# Designing a nanobody against a clostridial sigma factor domain

The target is an RNA polymerase sigma factor 70 region 4 type 2 domain-containing protein from Clostridia.

Target sequence: MKSGLNIDNEIIFFAYKFAYRLCGNRKAAEKLVEFSIEGHYKHCQDNSLLLLKGIWQEFVKYYGFIEFQEGAEVQKILLSLPVQLRCGVILKDIFKYDYEQIAQVLSITPQEVQKIVAQGRRRVVASRKMLTEETIKG

Starting nanobody, numbered sequentially along its chain: QVQLQESGGGLVQAGGSLRLSCAASAATLSTYSVGWYRQAPGKERAAAAAASPDGSTRAADSVKGRFTISRDNAKNTVYLQMNSLKPEDTAVYYCAAWDIYSPYRAYWGQGTQVTVSS

All structures and binding effects here are computed estimates, not measurements.

## 1. S33R, S56P, Y104S

After these substitutions, the binder likely binds more loosely. In the starting design, S33 in CDR1 hydrogen-bonds to the backbone of target K61, S56 in CDR2 hydrogen-bonds to target Y62, and Y104 in CDR3 grazes target Q84. Removing the serine hydroxyls may hurt, but the variant has no reliable pose to check. The starting design remains the running best.

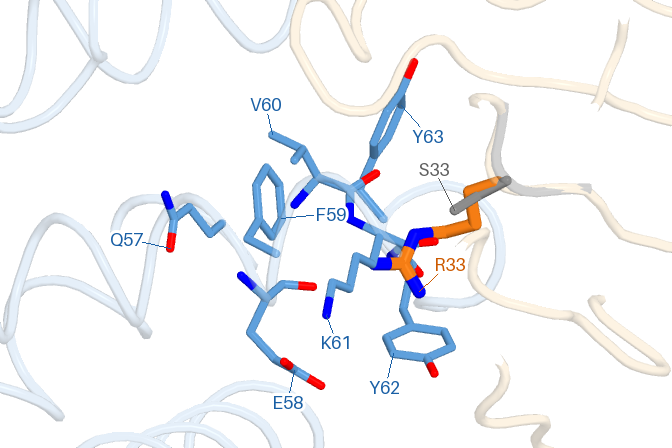
S33R near target K61 and Y62, laid onto the earlier pose, with the old side chain gray, the new one orange and target residues blue. In every panel, a dashed line is a polar contact in that particular model; the discussion ignores those that don't recur across predictions.

## 2. S52A, I100M, Y104G

The prediction for this trio is enhanced binding. Binder A52 gives up serine's hydrogen bond to target Y62 but still packs against K61 and Y62. M100 lies against target V60 and K61, as isoleucine did, and G104 brushes P82. Binder W98 gains contact with target F65. These modest changes do not single out a cause. All three substitutions are carried forward.

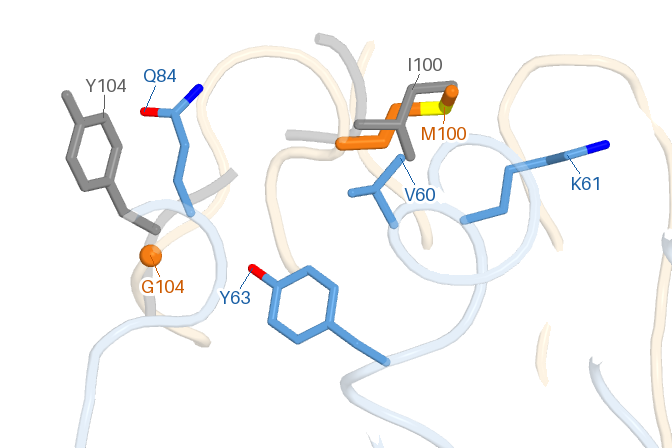
Y104G and I100M with target V60, K61, Y63 and Q84.

## 3. A50L, R58E, D99L, G104S

The modelled result is severely impaired binding. Binder R58 in CDR2 had packed against target F35 and Y62 and formed a salt bridge with target E58, so glutamate would bring like charges together. Leucine may also crowd target Y62, where A50 sat. Positions 99 and 104 had little contact to lose. With no dependable pose, these remain inferences, and the variant is dropped.

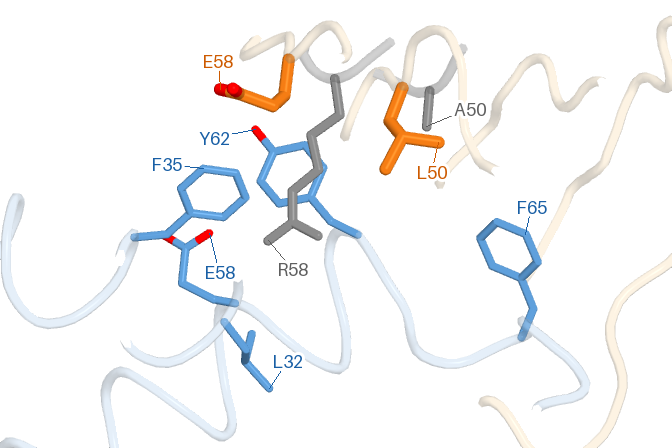
R58E and A50L with target F35, E58, Y62 and F65.

## 4. S33L

This variant shows a large predicted loss of affinity and is discarded. It cannot be placed with confidence, but here a single substitution is responsible. Leucine is bulkier than serine and cannot replace its hydrogen bond to the backbone of target K61, suggesting that the site needs a small polar side chain.

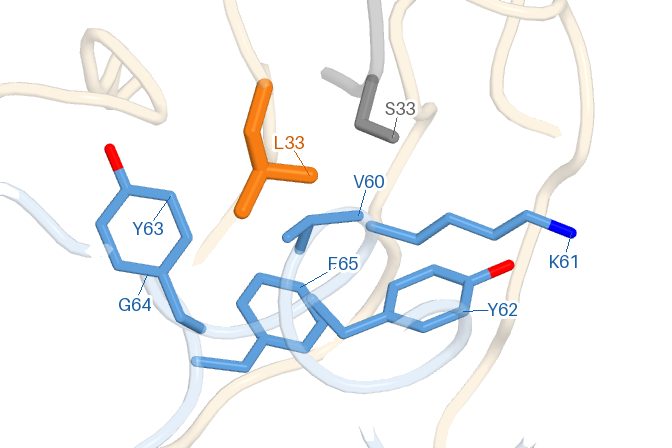
S33L beside target residues V60 through F65.

## 5. S56W, R58M, P103F, R105Y

After these substitutions, the binder is expected to hold the target more loosely than the running best, which stays. No clear pose emerges. The binder loses the S56 hydroxyl that bonded to target Y62 and the charge that paired with target E58. Phenylalanine may also fit poorly where P103 rested on target W56, V60 and V83. R105 had no steady contact.

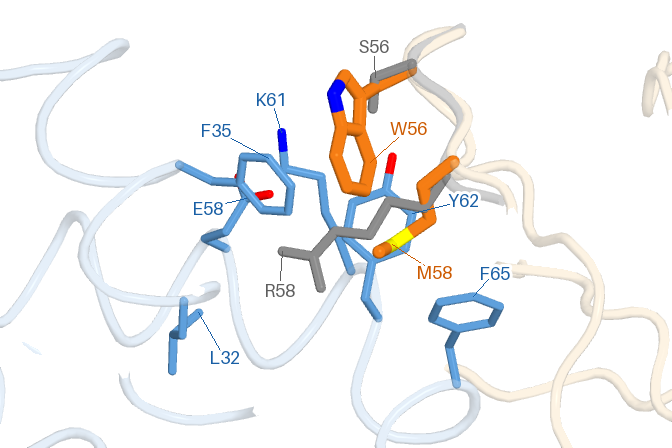
R58M and S56W laid onto the earlier pose, near target F35, E58 and Y62.

## 6. R58F, A59L, P103E

Predicted binding strength is lower than for the running best, and the variant is set aside. Phenylalanine could pack against target F35 and Y62 but cannot keep arginine's salt bridge. Glutamate would bring charge to the hydrophobic patch under binder P103, while A59 had no lasting contact. The pose is too uncertain to separate these effects.

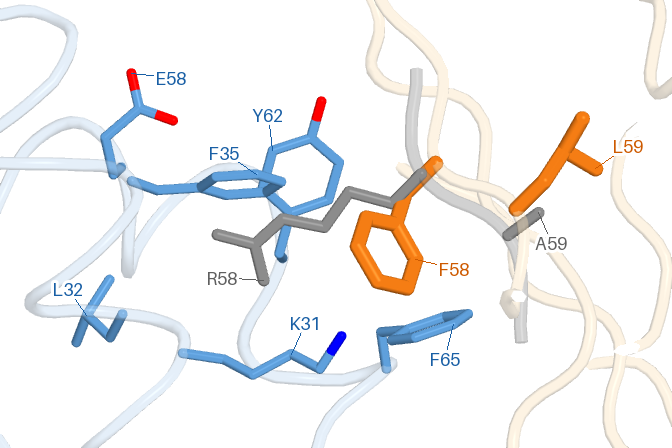
R58F and A59L with target F35, E58, Y62 and F65.

## 7. A52S, M100L, G104Y, A106D

With these changes, the binder likely binds far more loosely, so none is kept. Positions 52 and 104 revert to their starting residues. Branched leucine may fit target V60 and K61 differently from methionine, and aspartate adds charge at a position without steady contact. No trustworthy pose is found, and the old contacts do not explain so large a loss.

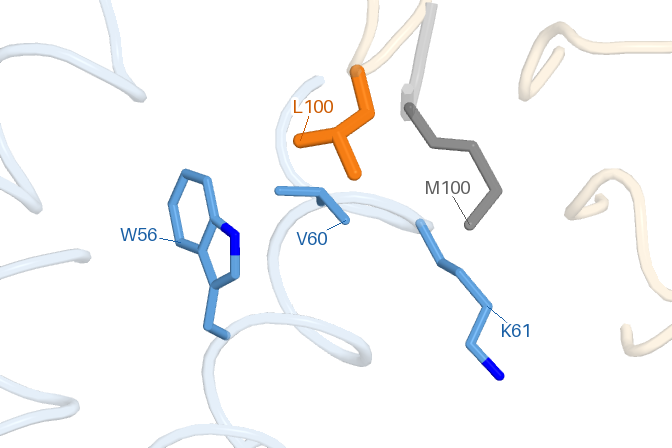
M100L laid onto the earlier pose, beside target W56, V60 and K61.

## 8. S33T, D99N, G104V, R105I

The predicted call here is greatly enhanced binding. Binder T33 keeps the hydrogen bond to the backbone of target K61 and adds packing against that residue, as suits a serine with an extra methyl group. Positions 99 and 105 previously had no steady contact. Now the N99 backbone bonds to target Y63 and I105 packs against target G64, while V104 only skims Y63.

The pose shifts. Binder M100 trades target K61 for W56, binder W98 leaves target F65, and binder D61 loses a salt bridge with target K31. Replacing two charged CDR3 residues may help the loop settle, though no substitution can claim the credit alone. This variant becomes the running best.

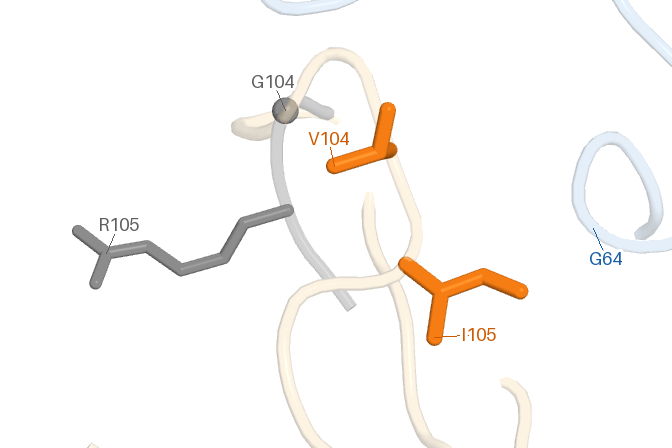
G104V and R105I near target G64, with the old binder laid onto the new pose.

## 9. R58K, N99F, S102R

Modelling gives sharply impaired binding, and the variant is not retained. Lysine preserves arginine's salt bridge to target E58 and its packing on F35, Y62 and F65. The likelier trouble is in CDR3, where F99 loses the backbone bond to target Y63, R102 loses serine's light contacts, and M100 leaves target W56. Binder T33 moves from target K61 to Y62, and framework Y37 gains packing on target G64 and F68, evidently without compensating.

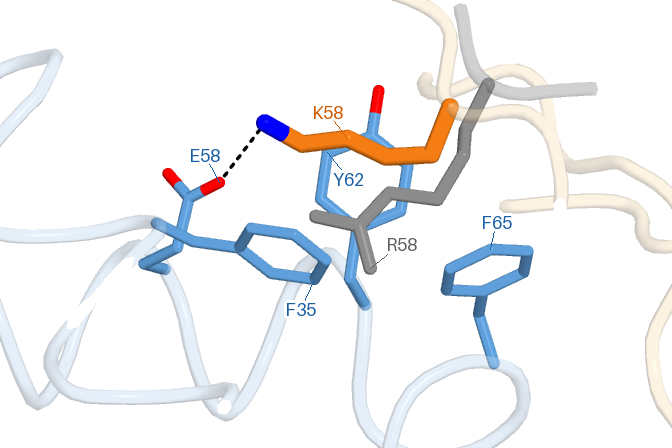
R58K with target F35, E58, Y62 and F65.

## 10. T33W, A52W, W98V, Y101F

Predicted affinity falls steeply for this variant, which is rejected and has no credible pose. Tryptophans probably crowd target K61 and Y62 where small residues fitted. Valine cannot reproduce binder W98, which bonded to the backbone of target V60 and K61 and lay across Y62, Y63 and G64. Y101F removes a hydroxyl from a ring that packed against target Q84.

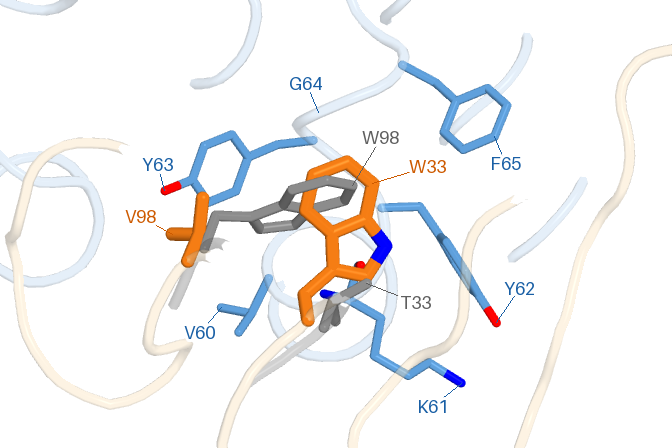
W98V and T33W laid onto the earlier pose, along target V60 through F65.

## 11. T33N, D54L, R58K

After these substitutions, the binder is predicted to grip much more loosely than the running best, which stands. Leucine removes the salt bridge from binder D54 to target K61. Asparagine, though polar, may lack the geometry to bond to that lysine's backbone as threonine does. R58K kept its contacts in variant 9, making it a weaker suspect, but this pose is unresolved.

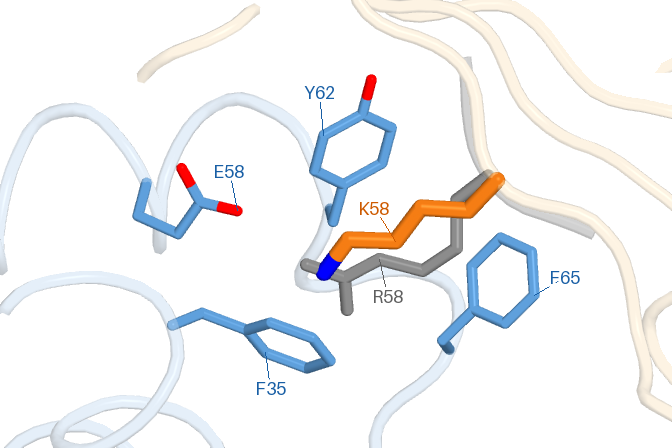
R58K laid onto the earlier pose, near target F35, E58, Y62 and F65.

## 12. S56T, N99S, S102A, P103L

Computed binding strength is below that of the running best, so the variant is dropped. Binder T56 retains serine's hydrogen bonding to target Y62. In a shifted pose, L103 packs against target V60, V83 and Q84, where proline only brushed Y63 and P82. However, S99 loses the backbone bond to target Y63 and A102 makes no steady contact. Binder W98 also loses its bond to target V60, and M100 leaves W56. The added packing apparently does not repay these losses.

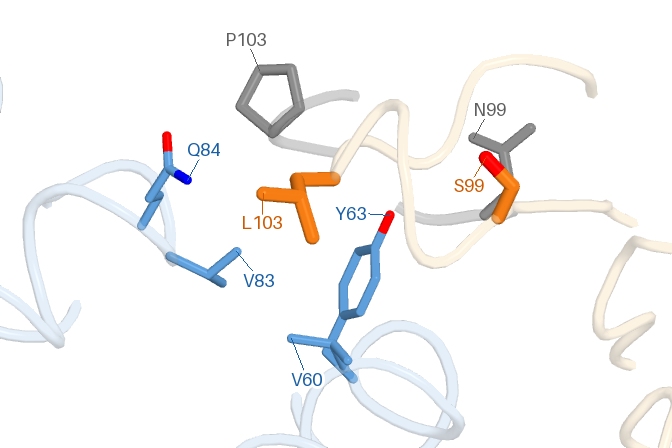
P103L and N99S with target V60, Y63, V83 and Q84, the old binder laid onto the new pose.

## 13. N99I

After N99I, the binder likely binds much more weakly, and asparagine stays. Its bond to target Y63 came from the backbone, so the contacts do not directly explain the loss, and the variant's pose is uncertain. Since phenylalanine and serine variants also lost that bond, asparagine may support the loop shape that presents it.

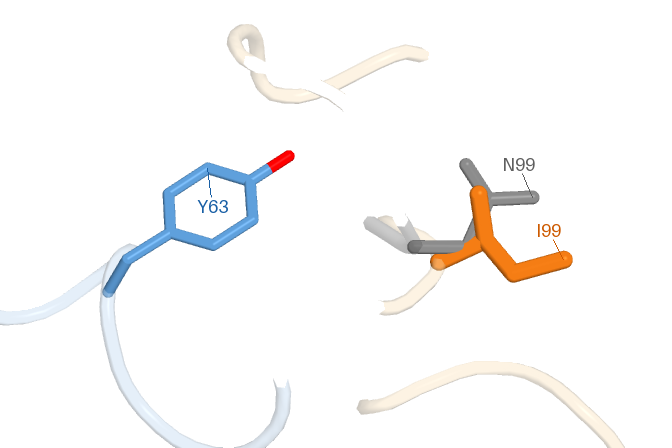
N99I laid onto the earlier pose, beside target Y63.

## 14. T33N, R58Y, M100P, P103A

This set is predicted to reduce binding greatly and is discarded. Binder M100 had packed against target W56, V60 and Q84 and bonded backbone to backbone with Q84. Proline lacks both its reach and a backbone NH. Tyrosine forfeits the salt bridge to target E58, T33N recurs, and P103A may loosen CDR3. Without a firm pose, blame cannot be divided.

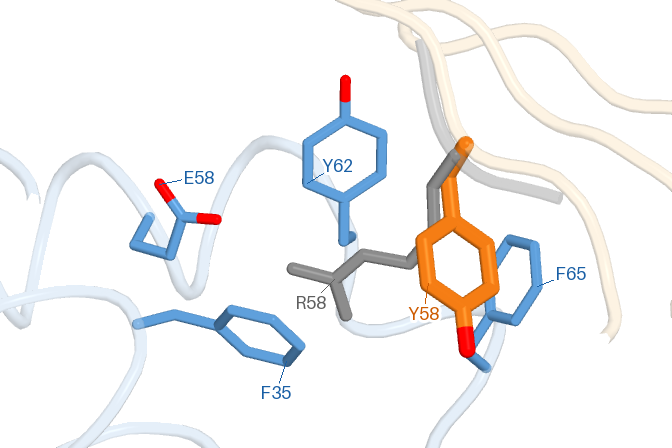
R58Y laid onto the earlier pose, near target F35, E58, Y62 and F65.

## 15. D54W, W98F, Y101L, S102I

The modelled outcome is heavily impaired binding, leaving the running best unchanged. D54W removes the charge paired with target K61. W98F keeps a ring but loses the indole NH available to the target backbone. Y101L alters packing on target Q84, and S102I adds bulk near target Y63 and P82. Any could contribute, as no convincing pose is obtained.

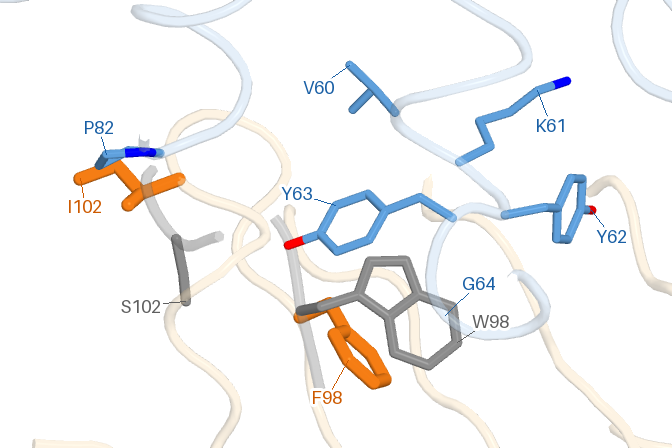
W98F and S102I laid onto the earlier pose, near target V60 through G64 and P82.

## 16. S56M

This substitution brings a large predicted affinity loss and is not kept. The binder's backbone at position 56 still bonds to target Y62, but the side-chain hydrogen bond disappears. That points to the serine hydroxyl as important, although methionine's bulk may also cost something.

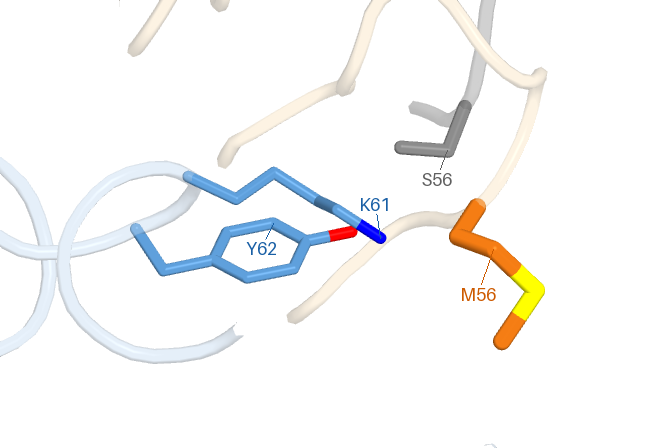
S56M with target K61 and Y62.

## 17. V104G

After V104G, the binder is expected to hold the target more tightly than the running best. Valine only skimmed target Y63, whereas glycine's backbone hydrogen-bonds to it. Binder S102 gains bonds to target Y63 and the V83 backbone, and the P103 backbone bonds to target R86. Glycine's flexibility probably lets CDR3 settle closer, which also suggests that variant 8 improved despite its valine. The substitution is carried forward.

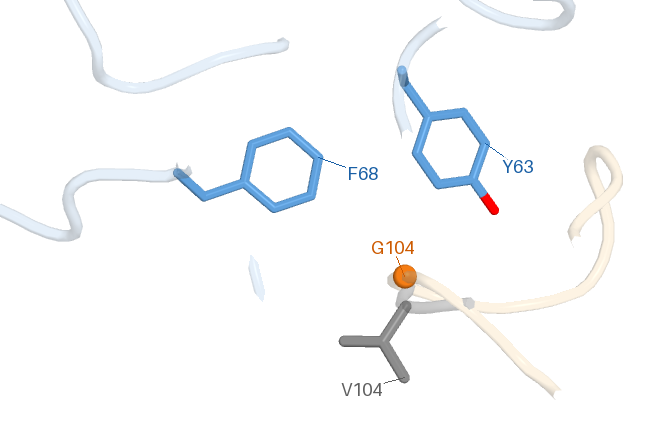
V104G with target Y63 and F68.

## 18. Y101F

Binding strength for Y101F is predicted to be lower than for the running best, so tyrosine stays. Either ring barely reaches target P82 and Q84. Binder R58 even gains a bond to the backbone of target F35 and a salt bridge with E38, while framework E44 moves away from the like-charged target E67. The contacts do not account for this loss.

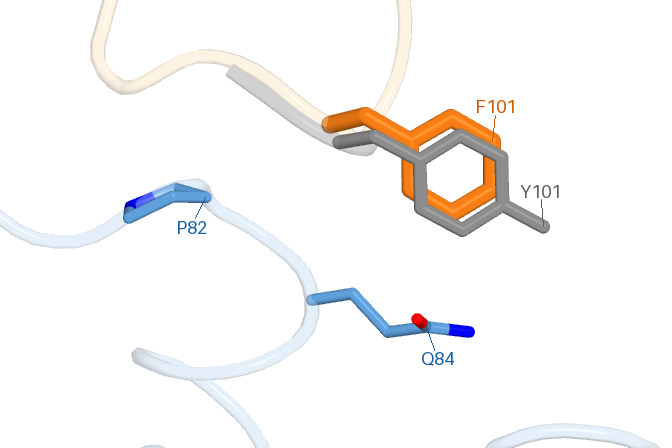
Y101F with target P82 and Q84.

## What the target wants from a binder

The best design overall is variant 17, predicted to bind far better than the start, with a confidently modelled interface. It carries S33T, S52A, D99N, I100M, Y104G and R105I.

Final sequence: QVQLQESGGGLVQAGGSLRLSCAASAATLSTYTVGWYRQAPGKERAAAAAAAPDGSTRAADSVKGRFTISRDNAKNTVYLQMNSLKPEDTAVYYCAAWNMYSPGIAYWGQGTQVTVSS

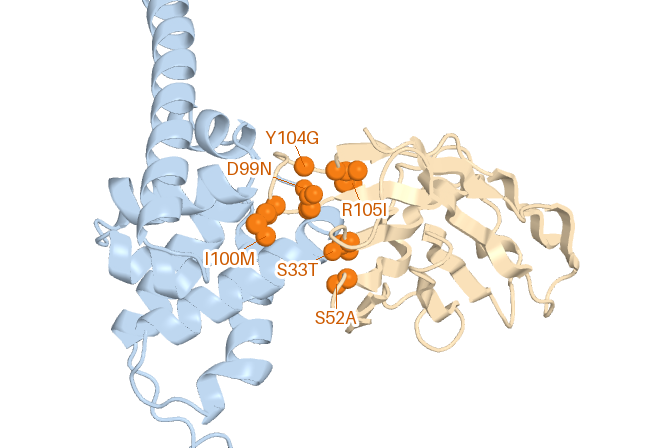
The final complex, with the target pale blue, the binder pale orange and side chains that differ from the start as orange spheres.

The predictions favor a binder built around the target's helical stretch from V60 to F65. Target K61 is met by a small hydroxyl residue at binder position 33, an acid at 54 and tryptophan at 98, with T33 and W98 bonding to its backbone. Target Y62 is served by small residues at binder positions 50 and 52 and a hydroxyl at 56. A long, positive side chain at binder position 58 covers target F35, Y62 and F65 while pairing with E58.

In CDR3, the predictions favor asparagine at 99 and glycine at 104, whose backbones bond to target Y63, along with tyrosine at 101. Binder M100, S102 and P103 extend the interface toward target P82 through R86, and I105 covers target G64, though their separate contributions are untested.

The clearest things to avoid, each predicted to weaken binding on its own, are leucine at 33, methionine at 56, isoleucine at 99, phenylalanine at 101 and valine at 104. Here, added hydrophobic bulk seems a poor trade for well-placed hydrogen bonds.